The target is a YtkA-like domain-containing protein from Chromatiales.

Target sequence: MSMKQAKWLVATLLILGVLTYLWGRAPSKISTDVPVSGALTQVKAPDDCSLKGEGCTVSIDELGAFRVTMPETVVPLEKFAFTVAPQGEVARSVGAIRVDFEMVGMDMGINAYRLERLADGQYRATIILPVCTTDRSDWLANLTIHSTEGAYLVRLPFAVDRSRPSGG

Starting minibinder sequence: QEYIDEDELEFDYEELDKYGIKIYPYYKDGRIYVKIIYEDKDGNELEFEQAYKAKNEKLPKKEFDNLKEWSNEVLDYLIELKNQ

A model of the two together, with the target as the first chain:
Amino acid sequence: MSMKQAKWLVATLLILGVLTYLWGRAPSKISTDVPVSGALTQVKAPDDCSLKGEGCTVSIDELGAFRVTMPETVVPLEKFAFTVAPQGEVARSVGAIRVDFEMVGMDMGINAYRLERLADGQYRATIILPVCTTDRSDWLANLTIHSTEGAYLVRLPFAVDRSRPSGG
Amino acid sequence: QEYIDEDELEFDYEELDKYGIKIYPYYKDGRIYVKIIYEDKDGNELEFEQAYKAKNEKLPKKEFDNLKEWSNEVLDYLIELKNQ
Repeated sequence: MSMKQAKWLVATLLILGVLTYLWGRAPSKISTDVPVSGALTQVKAPDDCSLKGEGCTVSIDELGAFRVTMPETVVPLEKFAFTVAPQGEVARSVGAIRVDFEMVGMDMGINAYRLERLADGQYRATIILPVCTTDRSDWLANLTIHSTEGAYLVRLPFAVDRSRPSGG
Repeated sequence: QEYIDEDELEFDYEELDKYGIKIYPYYKDGRIYVKIIYEDKDGNELEFEQAYKAKNEKLPKKEFDNLKEWSNEVLDYLIELKNQ
């Protein structure tokens, strides 16, 4: 083995060692943020979906199943709990869960919440809906589930009960 | 038809700030909004926003009263949360 070959081999090993060291110490700056306004995969709600009572189970093939519930009676200006419960083996891929509420056929702005993940794995937010100036009672809960597999949107209809007159 | 400016929504901004509550009445795109932001003791942020359609940058009395009532219900809830 010639002296020139030995020097070349030593230099090569040192360069590889430095590159390996730098590679192993490089900060991991890969963003884990899900795009805010990227493509959302829309998921169809079950045909007989009812959020009230035992709730509505939404199935997302990549994530699993989620039970979505609210109280039997939902009245504007009265706080209520909105709950999303993963069913079975789901939780690890799920990140943030958000909901926004809109009245069908009315542009009233934003009524939006980030659900808090509870110790038992359920997601929950306390909701206060506004009073609308129409007699309509039909609303949509626009549920967005963010995950490592992507973001998923499902639109869930529900009815709001009429509030009692405040002066009566 | 009486029409009311959002400036007549009177909030005690200094007192609410002590609870970690910020409230922003504003006009945008033909609507008057109230936006309420709360930061809890764990650093979680809650956001509430409501709007009604405006005319000449003012609300009809019914919509103004509804927006005020909604705002007060949210504020009462957030003050209750802070006191827990």

All structures here were modeled, so every effect on binding should be read as a prediction rather than a measurement.

## Design 1: E63H + V74K

E63H + V74K scored far below the starting baseline. Both binder positions lie on helix 2, where E63 had rested against target T133 and V74 against target I128. The new complex could not be modeled reliably. Lysine probably suited the nonpolar I128 poorly, though neither swap was tested alone.

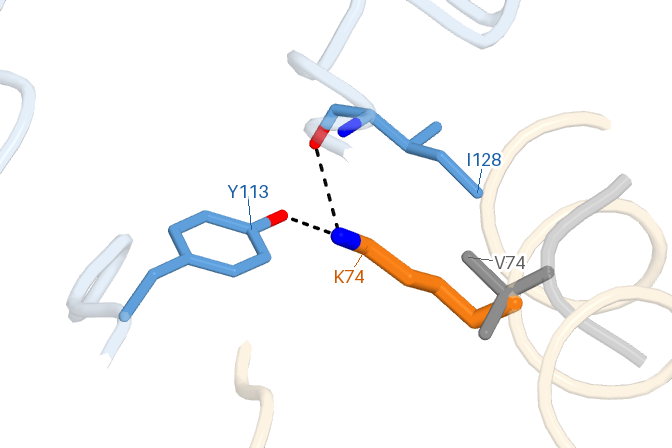
V74K near target Y113 and I128, with the old side chain gray, the new one orange and target residues blue. Here and below, any dashes link polar atoms that lie close in one sampled model; the text goes by what most predictions agree on, which may be fewer bonds.

## Design 2: E8K + R31K

With E8K + R31K, predicted binding was essentially unchanged. Binder loop position 8 made no lasting target contact either way. On strand 2, K31 preserved the positive charge and arginine's salt bridge to target D107, adding a hydrogen bond to that residue's backbone as the binder shifted. The baseline stayed.

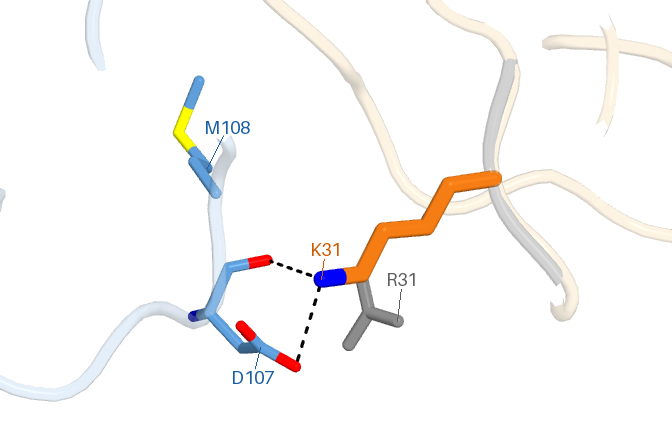
R31K beside target D107 and M108, with the old binder laid onto the new pose.

## Design 3: E69Q

E69Q underperformed the baseline in silico. The neutral glutamine on helix 2 lay against target L77, as glutamate had. The binder moved, however, and its E73 gained contact with target I128 while its Y77 lost it. Trading an aromatic neighbor for an acidic one may have disfavored that hydrophobic spot.

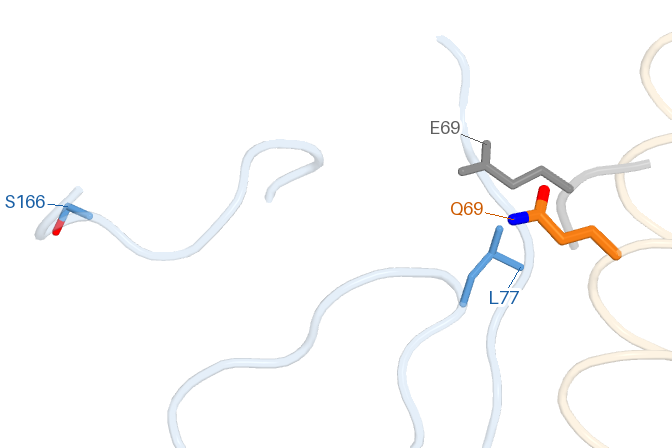
E69Q with target L77 and S166.

## Design 4: E14D + E69K + W70Y

E14D + E69K + W70Y was a poorer predicted binder than the baseline. Binder E14, on helix 1, had no persistent target contact, whereas E69 had touched target L77 and W70 had covered target L77 and P130. No dependable placement emerged, leaving the charge reversal and the smaller ring as likely but unseparated causes.

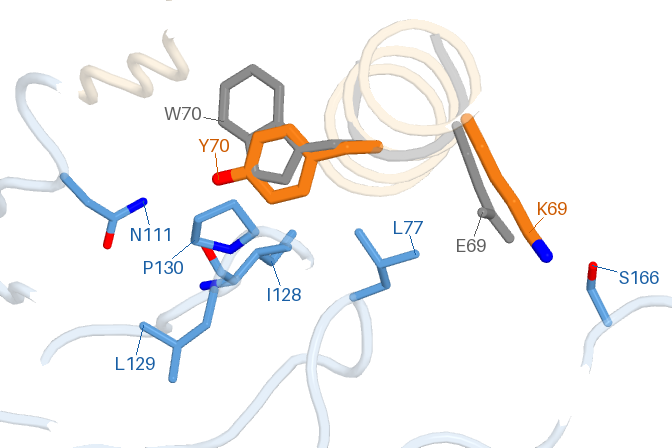
W70Y and E69K laid onto the earlier design's pose, near target L77, I128 and P130.

## Design 5: R31K + E73A

R31K + E73A was expected to reduce affinity sharply. Binder R31 had paired with target D107, and E73, on helix 2, had leaned on target L77. The variant's position was uncertain. R31K had been tolerated in design 2, which cast suspicion on the alanine or the combination without settling the matter.

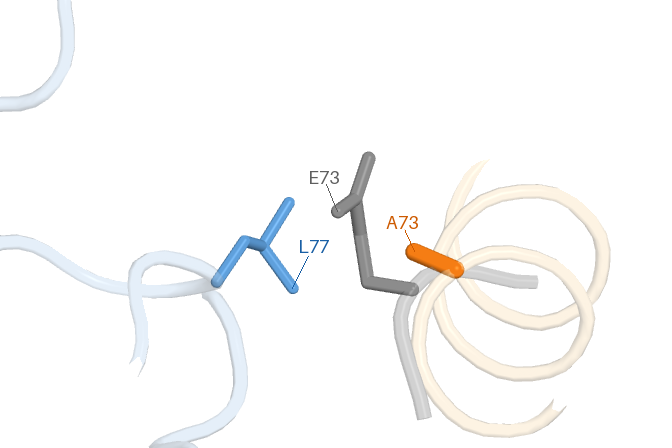
E73A laid onto the earlier design's pose, beside target L77.

## Design 6: W70Y

On its own, W70Y scored below the baseline. Tryptophan had spanned target L77 and P130, and with tyrosine no trustworthy binding arrangement was found. This nonpolar patch apparently needed the broad indole surface more than it needed aromaticity alone.

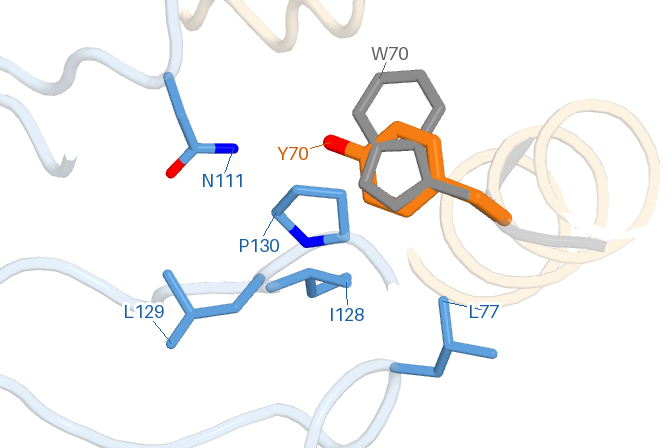
W70Y laid onto the earlier design's pose, near target L77, I128 and P130.

## Design 7: E73Y

E73Y was predicted to diminish binding greatly. Glutamate had sat against target L77, but the tyrosine variant could not be placed with confidence. Although a ring can pair well with leucine, there may have been too little room here for a bulky, rigid side chain.

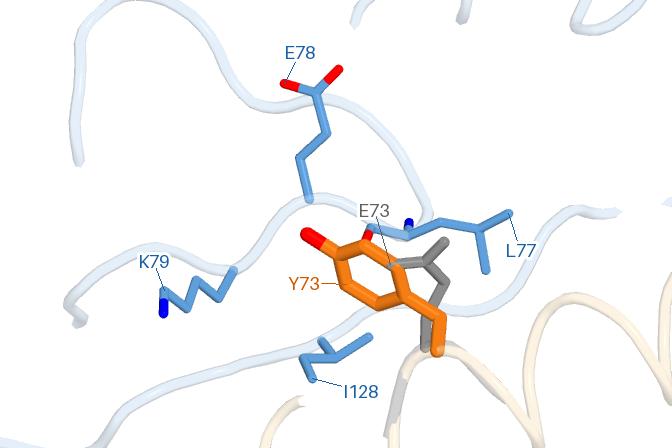
E73Y laid onto the earlier design's pose, near target L77, E78, K79 and I128.

## Design 8: A51L + W70Q

A51L + W70Q underperformed the baseline by a wide margin in silico. Binder A51, on strand 3, had only grazed target M108, while W70 had covered target L77 and P130. The modeled complex became unreliable. Losing the indole was a plausible cause, consistent with design 6, but leucine could also have crowded the interface.

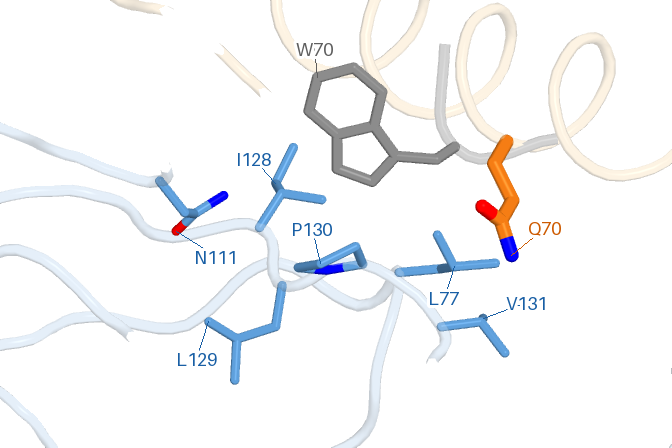
W70Q laid onto the earlier design's pose, near target L77, I128 and P130.

## Design 9: E47V + F48I + E69Y

E47V + F48I + E69Y made a poorer predicted binder. On binder strand 3, E47 had brushed target A112 and Y113, and F48 had pressed against Y113; on helix 2, E69 had met target L77. No clear docking geometry resulted. Shorter, branched isoleucine may have fitted Y113 badly, but the swaps could not be judged separately.

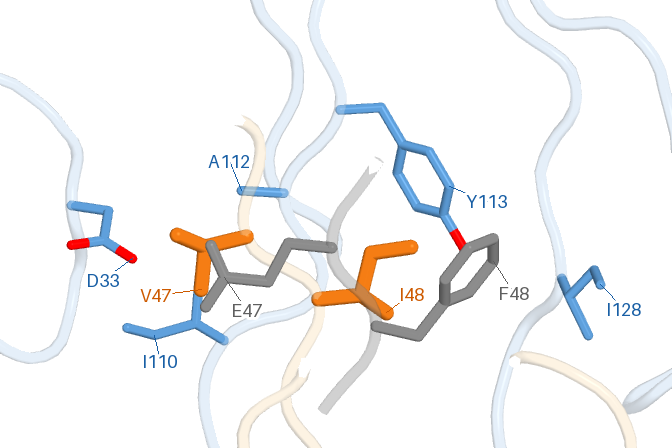
F48I and E47V near target A112, Y113 and I128.

## Design 10: Q50R + E63K

Q50R + E63K was expected to reduce affinity. On binder strand 3, R50 kept glutamine's contact with target P130, but K63 lost glutamate's contact with target T133. The binder repositioned, and its Y52 no longer hydrogen-bonded to the backbone of target V131. These losses may explain the decline, whichever swap caused them.

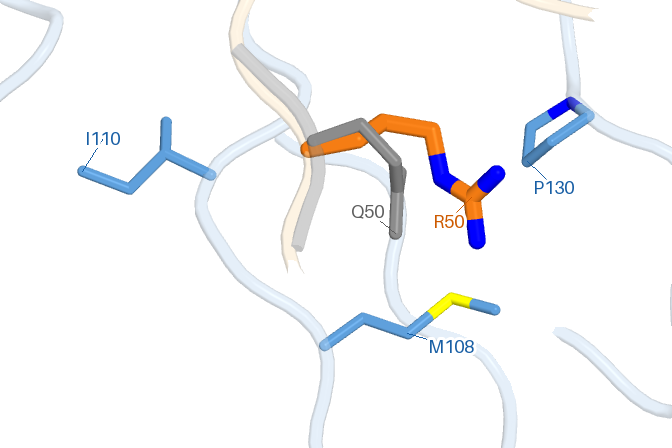
Q50R near target M108, I110 and P130, with the old binder laid onto the new pose.

## Design 11: E69Q + E73A

E69Q + E73A scored far above the baseline and replaced it. Both binder positions still touched target L77, with the binder seated differently. Removing both acids from one face of helix 2 may have let it settle better against the leucine. Each swap had appeared in a poorer design (3 and 5), so the benefit seemed to depend on context.

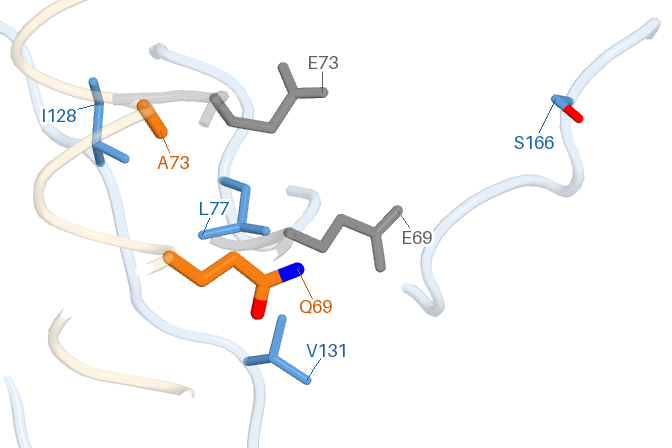
E73A and E69Q near target L77, I128 and V131.

## Design 12: R31E + Q69D

Against the new baseline, R31E + Q69D was a much poorer predicted binder. Binder R31 had formed a salt bridge with target D107 and contacted target I110, while Q69 had adjoined target L77. The variant found no convincing position. Glutamate could have repelled D107, and aspartate returned a charge beside the leucine; either might have mattered.

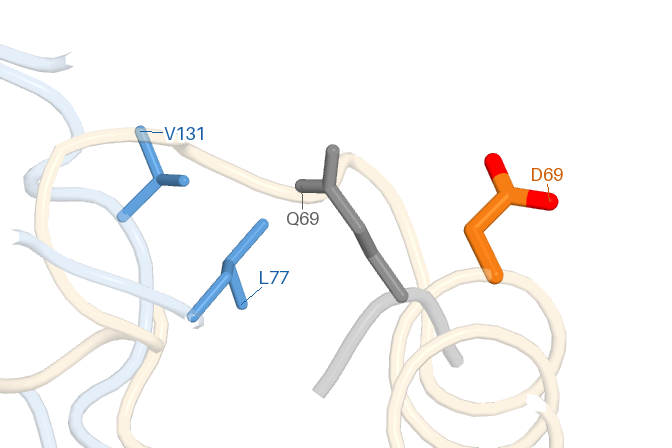
Q69D laid onto the earlier design's pose, near target L77 and V131.

## Design 13: K53L + V74E

K53L + V74E was predicted to diminish binding severely. Binder K53, on strand 3, had skimmed target D107 and M108, and V74 had nestled against target I128. The resulting complex was poorly defined. As in design 1, a charge at position 74 accompanied a large drop, suggesting that I128 needed a nonpolar partner.

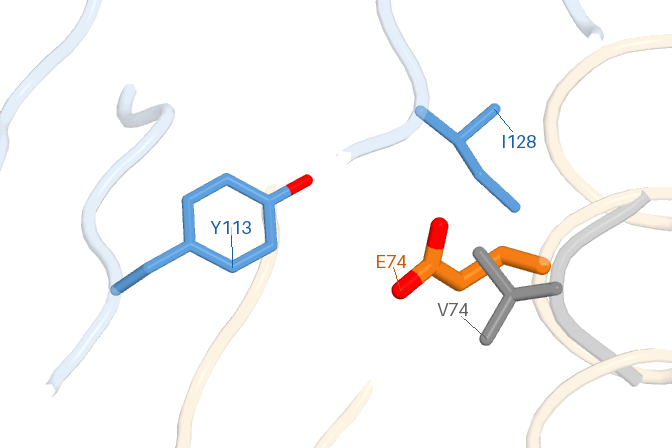
V74E near target Y113 and I128.

## Design 14: Y24Q + K53L

Y24Q + K53L scored level with the baseline and was not kept. On binder strand 1, Q24 gave up tyrosine's faint contact with target S28. L53 still brushed target D107, though no longer M108. This tolerance pointed to V74E as the likelier problem in design 13.

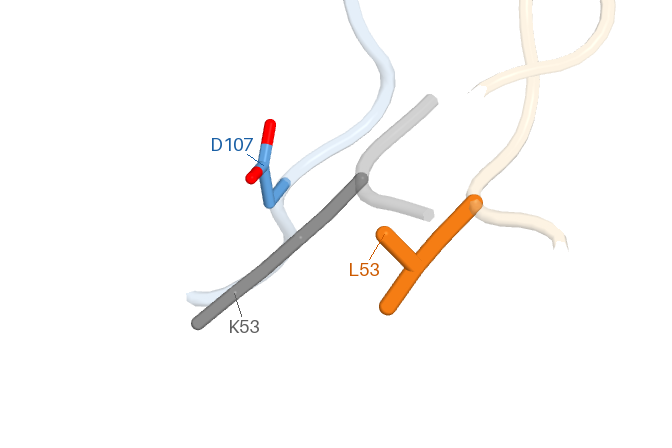
K53L beside target D107.

## Design 15: K35S + I37V + L46I

K35S + I37V + L46I outperformed the baseline in silico and was carried forward. Binder K35 had grazed target S31 and T32, but none of the new side chains, on strands 2 and 3, held a target contact. Elsewhere, binder F48 gained contact with target I128, and binder A51 with target I110. The swaps may have acted indirectly, adjusting how the sheet met these isoleucines.

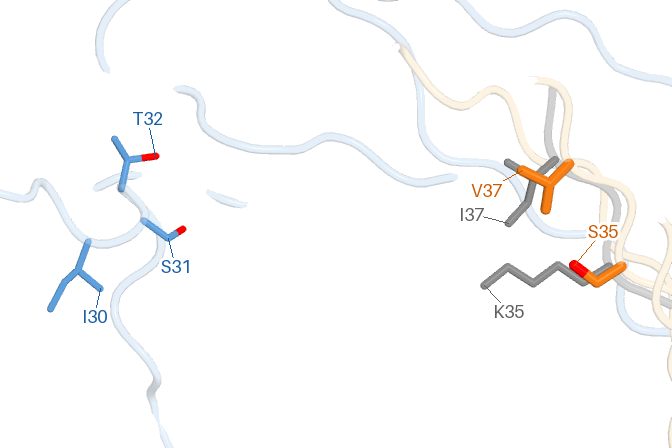
K35S and I37V near target I30, S31 and T32.

## Design 16: E63D

E63D was expected to leave affinity about the same. Like glutamate, the shorter acid only just reached target T133. The binder's F48 lost contact with target I128 and its A51 with target I110, so those contacts alone probably did not explain the previous gain. The baseline kept E63.

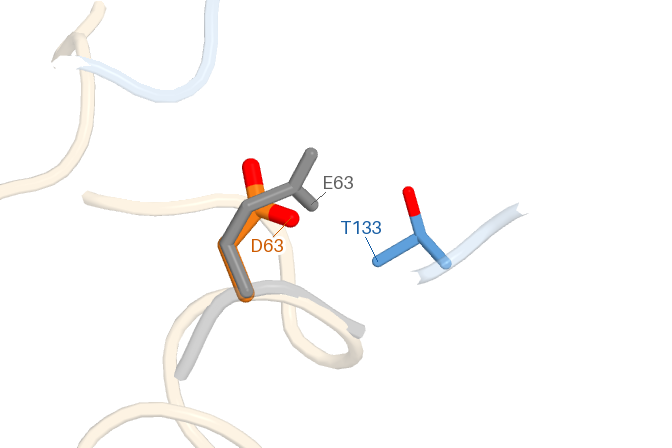
E63D beside target T133.

## Design 17: F48M

F48M was predicted to boost binding and became the baseline. Like phenylalanine, methionine lay against target Y113 and I128, perhaps fitting better through its flexibility. Binder E47 gained a salt bridge with target R98, while binder N66 lost a hydrogen bond to the backbone of target V131 and binder A73 lost contact with target L77.

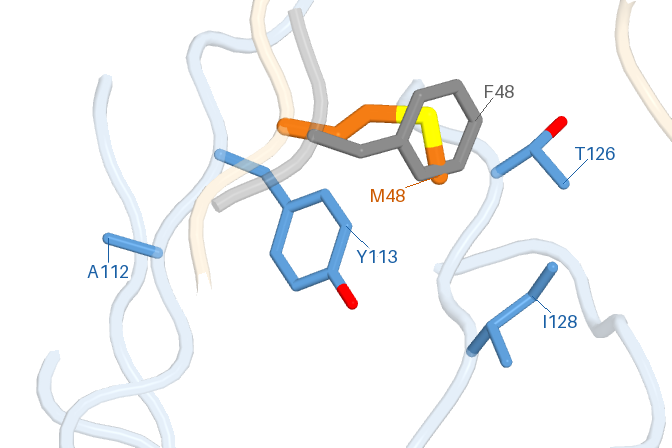
F48M with target A112, Y113, T126 and I128.

## What the predictions favor

Design 17 was the best overall. It carried K35S + I37V + L46I + F48M + E69Q + E73A and scored far above the start, with a confidently modeled interface.

Final sequence: QEYIDEDELEFDYEELDKYGIKIYPYYKDGRIYVSIVYEDKDGNEIEMEQAYKAKNEKLPKKEFDNLKQWSNAVLDYLIELKNQ

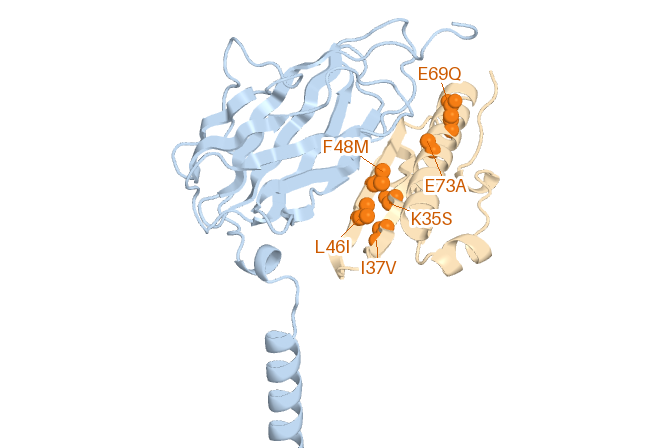
The final complex, with the target pale blue, the binder pale orange and side chains that differ from the start as orange spheres.

The predictions favored a binder strand running along the target's, with backbone hydrogen bonds from binder E49, A51 and K53 to target A112, I110 and M108, respectively. Polar side chains flanked this pairing: binder E45 and E47 formed salt bridges with target R114 and R98, and binder Q50 hydrogen-bonded to target N111.

The target's hydrophobic surface called for flexible, nonpolar M48 against its Y113 and I128, large W70 over its I128 and P130, and compact V74 against its I128. Binder Y77 added a hydrogen bond to target T126. Near target L77, neutral Q69 and small A73 were favored as a pair. Binder position 31, beside target D107 and I110, accepted arginine or, in one context, lysine.

The predictions argued against replacing W70 with a smaller residue or putting a bulky ring at 73. Less directly, since these came with other swaps, they also disfavored a charge at 74 and an acid at 31.